The target was a WXG100 family type VII secretion target from Actinomycetes.

Target sequence: MPNITVDFEKVNAVSTNLNQVVSSTVPRLTSLQNAVAQLLTSDGGLWLQKSSPTLSAQYKEFNTSVTAAVQNITSFAQQFQNIVAQLRAMDDAITQSSSGS

Starting design, a 72-residue minibinder: NSPSDFSDAVFEASIEFKDSYDDLVDAYEDLKDAIEDGKENPDAVSDEDVEELLSDFKKARARFAAVIKAFQ

Predicted structure:
């Protein structure tokens, strides 16, 4: 049988870290997009209207980068969750094979 | 190209992700505070101060986006 050595601890650590990022960091980035948009468009933003065209354009570029980052982070988090599930299924199959006699 | 090299690369990038995220949050907080201070007292914050903080925020955002792109 080929020796398939998978560093389960490292894969699990990556999965855990990416899950924390997806659950905590991504919603905070979304909240940032909303907070900046509200600041730039508020009725109390008359002081900023002179500066708002510059800030608005830069915010639009930021939104594009955040959207791309969220898609990439979400994709990698899903891929590593699938790897963890596959490793658990392999471990269960090995355990069943070892005990089923 | 080995499965071990891929896992190592993703692990290192996820560590740098947290560092670049921390920088992004710091830059956001500075920008938010400056904008809010300027709304309360326009003389407290100059347009140049806001533009510099926005430039810092954009740099932090670009670093963050580059870290995520490295996963591809």

All structures here were modeled and all effects on binding were predicted from them, not measured.

The first candidate combined Phe57 to Tyr and Phe71 to Val, and in the model it appeared worse at binding the target than the starting design. Both positions lay in the binder's second helix, where Phe57 had rested against target Leu32 and Phe71 against target Phe76. The candidate could not be placed reliably on the target, so its contacts were unknown. Adding a hydroxyl to one ring or removing the other may have disturbed hydrophobic packing, but the two effects could not be separated.

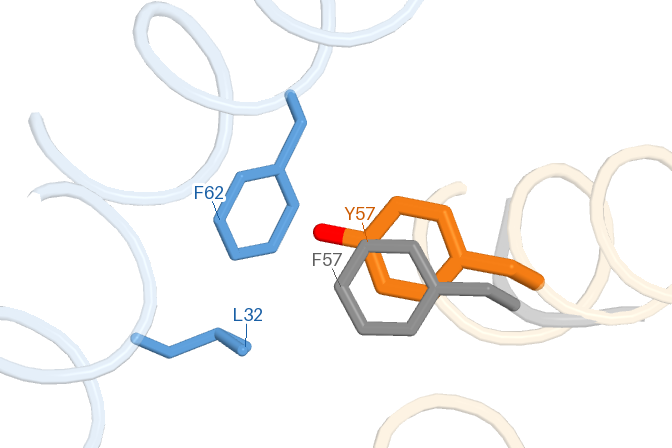
Phe57 to Tyr, overlaid on the earlier pose near target Leu32 and Phe62, with the old side chain gray, the new one orange and target residues blue. Dashes in these pictures mark polar contacts in a single prediction; only those that persist from model to model count as bonds in the text.

With Lys39 to Arg, in the binder's first helix, the predicted complex appeared about as stable as that of the starting design. The lysine had touched target Gly44, and the arginine lay against neighboring Asp43. Both side chains are long and positively charged, which may explain why the exchange mattered little. Lys39 stayed.

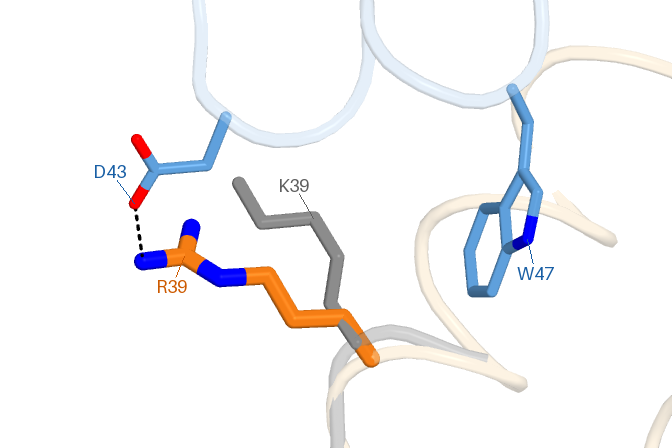
Lys39 to Arg, shown with target Asp43 and Trp47.

Ser14 to Ala together with Ile35 to Leu probably left the binder holding the target less tightly, according to the model. In the first helix, Ser14 had hydrogen-bonded to target Asn17, and Ile35 had sat against target Leu39. Alanine has no hydroxyl to offer, and leucine branches at a different point from isoleucine. Either difference could have mattered, but no dependable pose emerged to show which, and the pair was dropped.

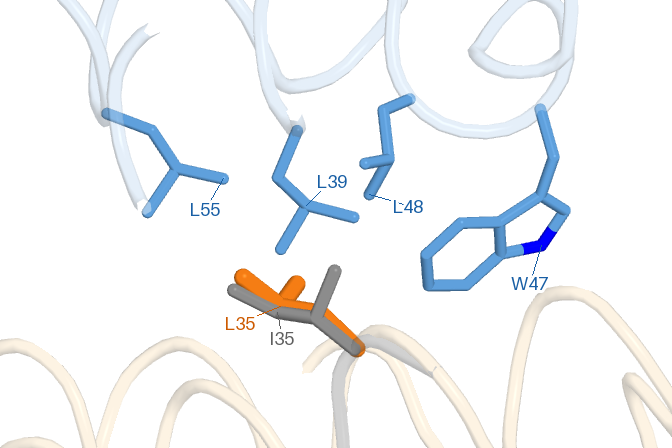
Ile35 to Leu, overlaid on the earlier pose near target Leu39, Trp47, Leu48 and Leu55.

Modeling suggested that the binder gained affinity upon Arg61 to Met. In the second helix, the arginine had contacted target Phe62, whereas methionine reached both Phe62 and Tyr59. A flexible, uncharged side chain plausibly suited these aromatic rings better than a charged one that is costly to bury. Elsewhere, binder Leu31 met target Leu48 and binder Lys58 hydrogen-bonded to target Ser52, while binder Lys39 left target Gly44. This candidate became the best design so far.

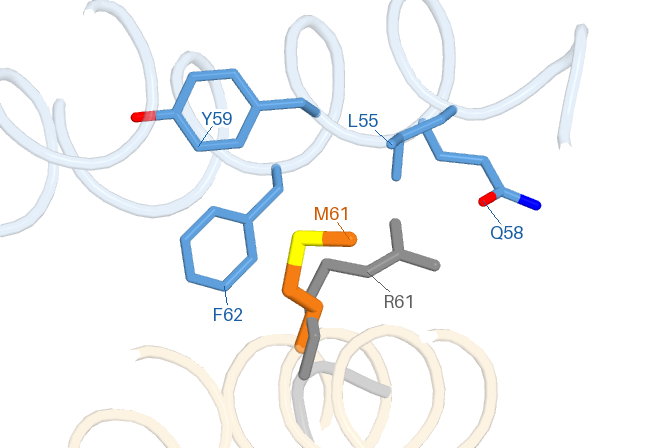
Arg61 to Met, shown with target Leu55, Gln58, Tyr59 and Phe62.

In the model, Pro3 to Phe with Tyr21 to Leu appeared to make the binder better at binding the target. Pro3, at the start of the first helix, had made no lasting contact, but phenylalanine settled among target Val11, Phe80, Ile83 and Leu87. Further along, Leu21 kept the tyrosine's contacts with target Thr25, Arg28 and Leu29.

Binder Ser4 also gained a hydrogen bond to target Lys10, binder Asp22 a salt bridge to target Arg28, and binder Leu54 a contact with target Leu48, although binder Phe11 lost touch with target Ala13. Covering a new hydrophobic patch with Phe3 was an attractive explanation, but neither substitution was tested alone. Both were carried forward.

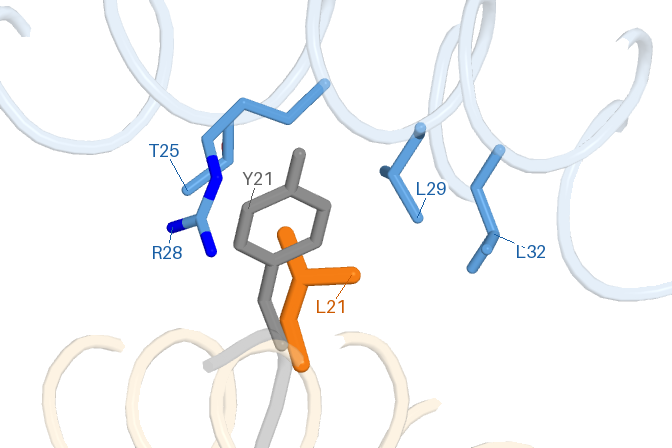
Tyr21 to Leu, shown with target Thr25, Arg28, Leu29 and Leu32.

Carrying Leu21 to Gln, the modeled complex appeared far less stable than the best design so far. Glutamine touched and hydrogen-bonded to target Thr25 but gave up leucine's contacts with Arg28 and Leu29. The whole pose shifted, separating binder Phe3 from target Val11 and Phe80 and breaking the bond from binder Ser4 to target Lys10. Position 21 seemed to need the nonpolar bulk that leucine and tyrosine both provide, so Leu21 stayed.

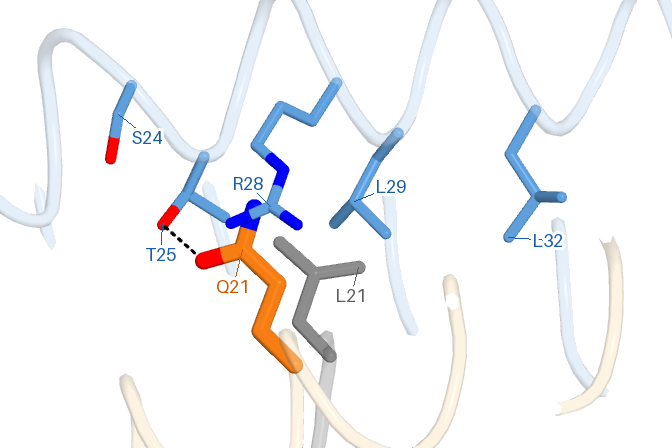
Leu21 to Gln, shown with target Ser24, Thr25, Arg28, Leu29 and Leu32.

Gly38 to His was predicted to leave the binder gripping the target more tightly. The glycine, late in the first helix, had no persistent partner, while histidine grazed target Trp47. Next door, binder Lys39 formed a salt bridge with target Asp43. The ring contact was light, so the benefit may also have come from that salt bridge or from replacing a flexible glycine within a helix. His38 joined the best design so far.

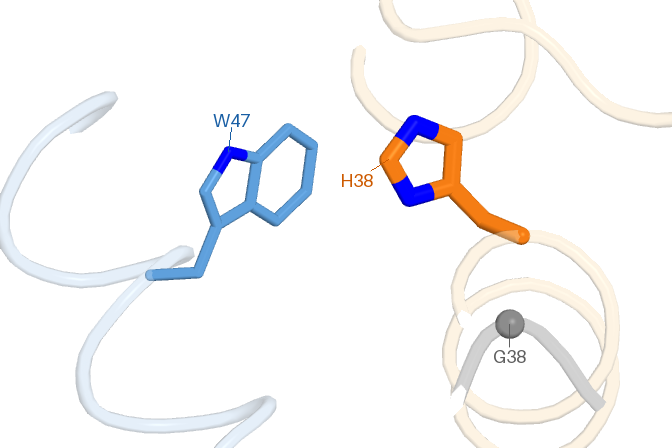
Gly38 to His, shown with target Trp47.

Upon Ser4 to Asp, the binder lost affinity in the model. Near the start of the first helix, the serine had been in marginal contact with target Lys10, and aspartate turned this into a salt bridge. The contacts therefore did not explain the loss. Binder Asp8 had paired with Lys10 in the starting design, and another acid nearby may have brought more repulsion than benefit. Ser4 was kept.

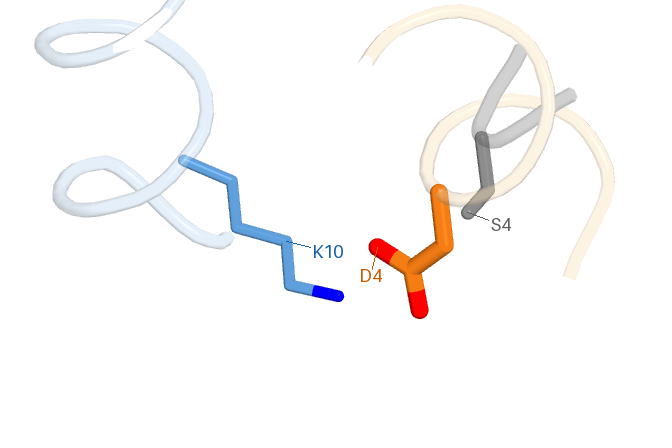
Ser4 to Asp, shown with target Lys10.

Leu24 to Phe appeared to leave the modeled binder far worse at binding the target. From the middle of the first helix, both side chains contacted target Leu32 and Phe62, so a change of partners was not the cause. The larger, rigid ring may have fitted poorly in a space that suited leucine. The substitution was discarded.

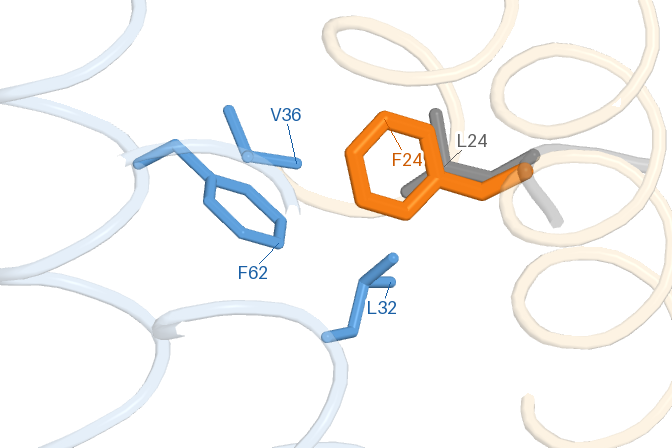
Leu24 to Phe, shown with target Leu32, Val36 and Phe62.

With Phe71 to Arg, the computed complex appeared less stable than the best design so far. At the end of the second helix, Phe71 had lain against target Ile73 and made a hydrogen bond, involving backbone, with target Asn72. Arginine held no lasting contact, and binder Ile68 also came away from target Ser65. A large hydrophobic ring seemed to help secure this end, consistent with the earlier candidate containing Val71. Phe71 remained.

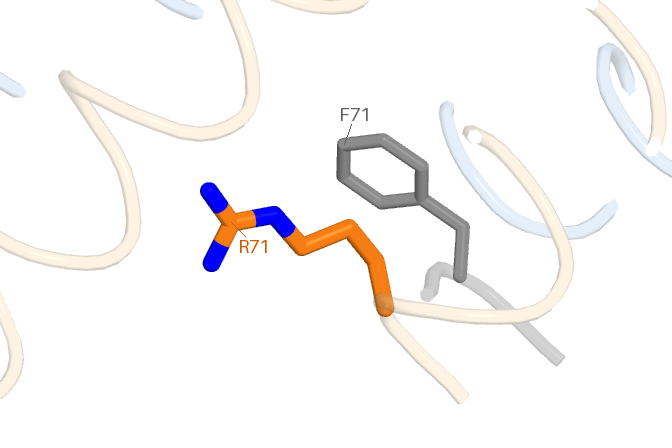
Phe71 to Arg, with no target residue near enough to be drawn.

Lys58 to Asn combined with Ile68 to Val, both in the second helix, probably left predicted binding about as tight as before. Lys58 had hydrogen-bonded to target Ser52 and touched Leu55, whereas asparagine touched and hydrogen-bonded to target Gln58. Val68 kept isoleucine's contacts with target Ser65 and Ala69 but no longer reached Val66. Either both substitutions were tolerated or their effects canceled, and neither was carried forward.

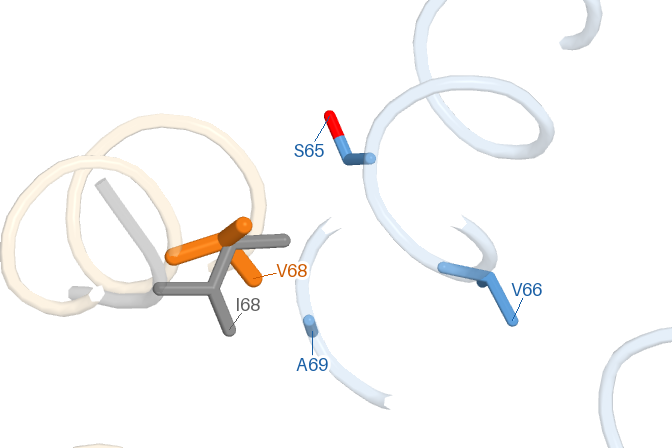
Ile68 to Val, shown with target Ser65, Val66 and Ala69.

Modeling suggested that the binder lost a great deal of affinity upon Leu24 to Val. The shorter side chain still touched target Phe62 but lost Leu32. Binder Phe64 also parted from target Leu29 and binder Ile68 from target Val66, while binder Met61 picked up target Gln58. Since both a larger and a smaller hydrophobic residue had fared much worse, this site appeared to select for leucine's size and shape, and Leu24 stayed.

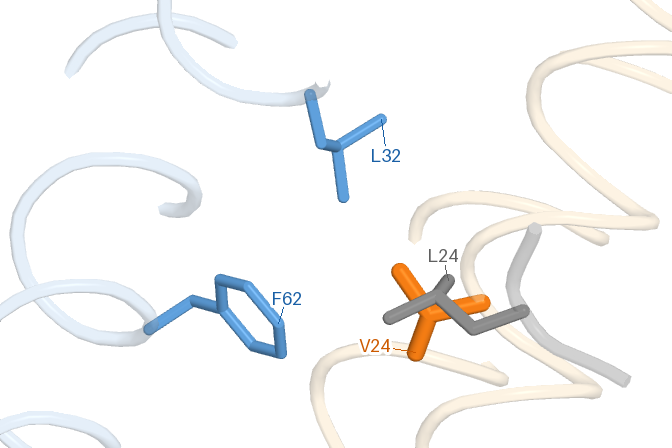
Leu24 to Val, shown with target Leu32 and Phe62.

In the model, Asn1 to Ala appeared to make the binder worse at binding the target. The asparagine, in the loop before the first helix, had only brushed target Thr5, and alanine had no regular partner. So faint a contact did little to explain the result, though a polar side chain may have helped this terminus settle. Asn1 was retained.

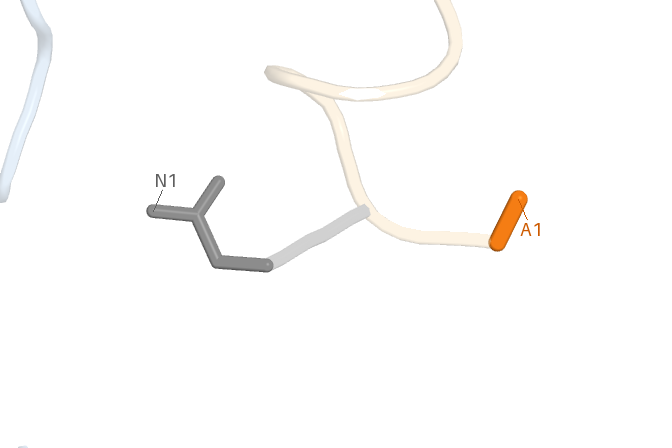
Asn1 to Ala, with no target residue within drawing range.

Carrying Phe17 to Met and Asp47 to Ala, the predicted complex appeared more stable than the best design so far. In the first helix, Met17 kept phenylalanine's contacts with target Thr25 and Ile73 but lost Val21. In the second, Ala47 lay against target Trp47, as the aspartate had. No new partners accounted for the gain. Methionine may have fitted more easily, or removing a charge beside the tryptophan may have helped, and alanine also favors helices. Both substitutions were carried forward, their separate contributions unknown.

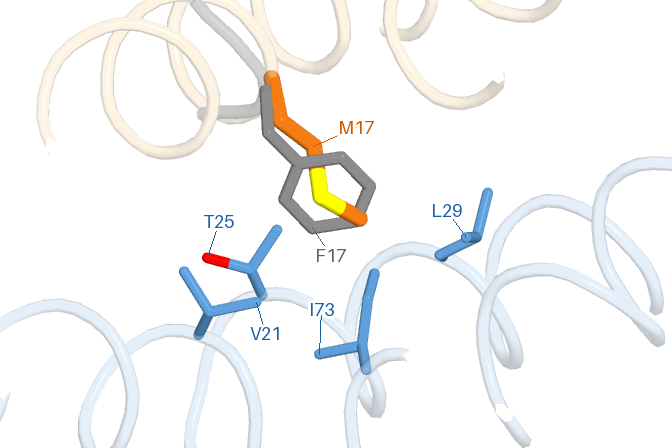
Phe17 to Met, shown with target Val21, Thr25, Leu29 and Ile73.

Lys18 to Gln probably loosened the binder's hold on the target, by the model's estimate. This first-helix lysine had skimmed target Asn17, Gln20 and Thr25. Glutamine instead rested against target Val21, and binder Gln72 gained a hydrogen bond to the backbone of target Ser65. Those contacts gave no clear reason for the decline, although the lost positive charge may have mattered on so acidic a binder. Lys18 stayed.

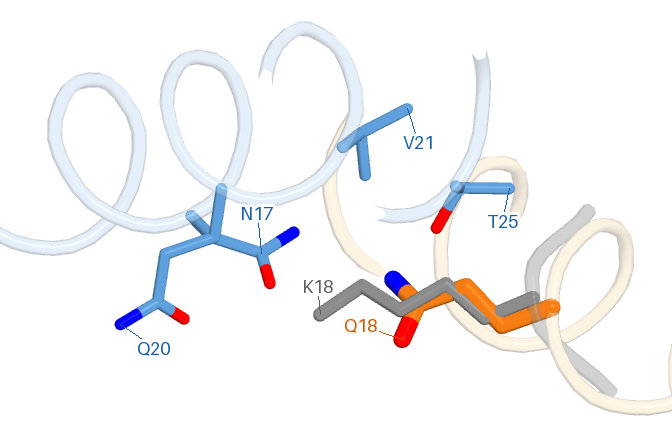
Lys18 to Gln, shown with target Asn17, Gln20, Val21 and Thr25.

The binder lost modeled affinity upon Ala65 to Tyr. The alanine, in the second helix, had no consistent contact, and tyrosine reached target Ser65. Setting a bulky ring against a small polar residue may have offered too little to repay the cost of accommodating it. The substitution was not kept.

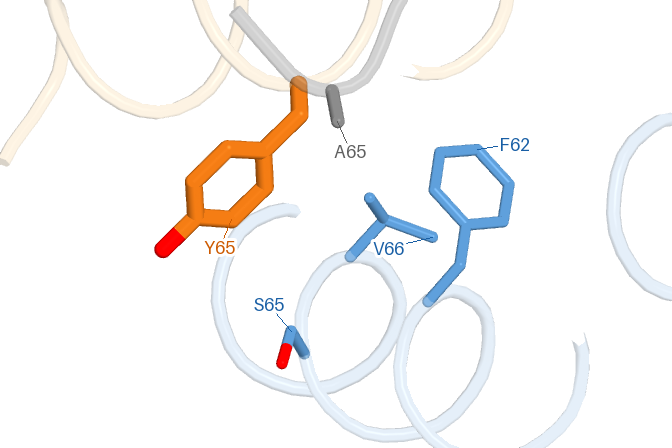
Ala65 to Tyr, shown with target Phe62, Ser65 and Val66.

Leu21 to Ser with Met61 to Ile appeared to leave the binder far worse at binding the target in the model. Ser21 retained target Leu29 but lost Thr25 and Arg28, and Ile61 retained target Phe62 but lost Tyr59. Binder Ser4, Met17 and Lys58 also lost their respective links to target Lys10, Thr25 and Leu55. New contacts from binder Asn1 to the backbone of target Thr5 and from binder Phe64 to target Ser65 evidently did not compensate. The result echoed that of polar Gln21, but the shorter, branched Ile61 could have shared responsibility. Neither was kept.

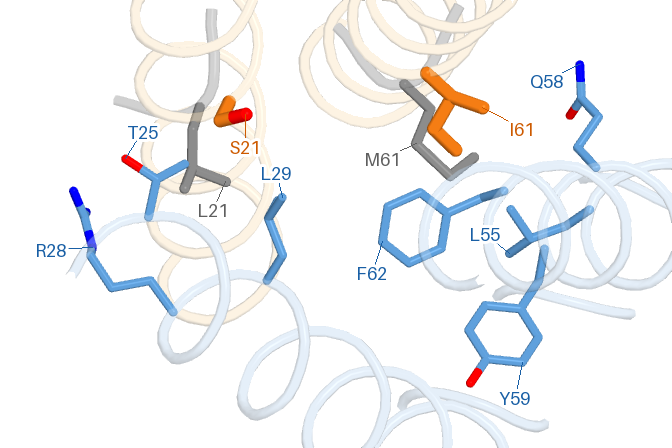
Leu21 to Ser and Met61 to Ile, shown with target Thr25, Arg28, Leu29, Tyr59 and Phe62.

The best design overall was the candidate that introduced Met17 and Ala47. It carried Pro3 to Phe, Phe17 to Met, Tyr21 to Leu, Gly38 to His, Asp47 to Ala and Arg61 to Met. It was predicted to bind far better than the starting design, and its interface was modeled with confidence.

Final design: NSFSDFSDAVFEASIEMKDSLDDLVDAYEDLKDAIEDHKENPDAVSAEDVEELLSDFKKAMARFAAVIKAFQ

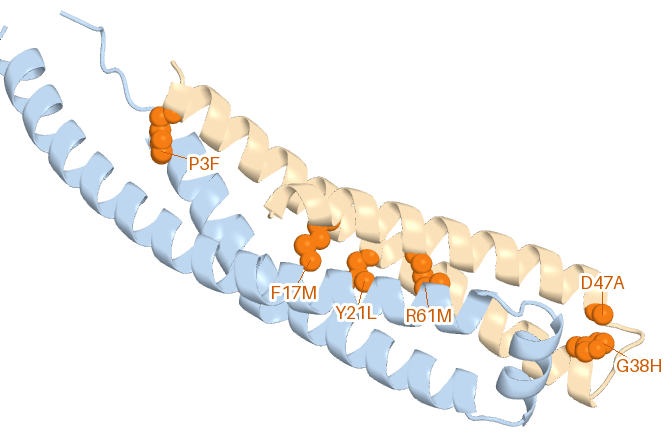
The final complex, with the target pale blue, the binder pale orange and side chains that differ from the start as orange spheres.

For this target, the predictions favored a long hydrophobic face spread over both binder helices. At its center, they favored leucine at binder position 24 against target Leu32 and Phe62, a sizable nonpolar residue at 21 against target Thr25, Arg28 and Leu29, and methionine at 61 against target Tyr59 and Phe62. Binder Met17, Tyr28, Phe57, Phe64 and Ile68 surrounded that core. At one end, binder Phe3, Phe6, Val10 and Phe71 covered the surface formed by target Val11, Val14, Ile73, Phe76, Phe80 and Ile83. At the other, binder His38, Ala47 and Val50 met target Trp47, with binder Leu31, Ile35 and Leu54 against target Leu48. Polar links ran alongside, from binder Ser4 and Asp8 to target Lys10, Ser14 to target Asn17, Asp22 to target Arg28, and Lys58 to target Ser52.

The predictions argued most strongly against resizing binder Leu24 or putting glutamine or, less certainly, serine at position 21. They also disfavored arginine at 61 or 71, aspartate at 4, tyrosine at 65, and the tested replacements of Asn1 and Lys18. An added hydrogen bond, salt bridge or contact did not by itself improve predicted binding, and the favored designs were those that preserved the central hydrophobic fit while extending it.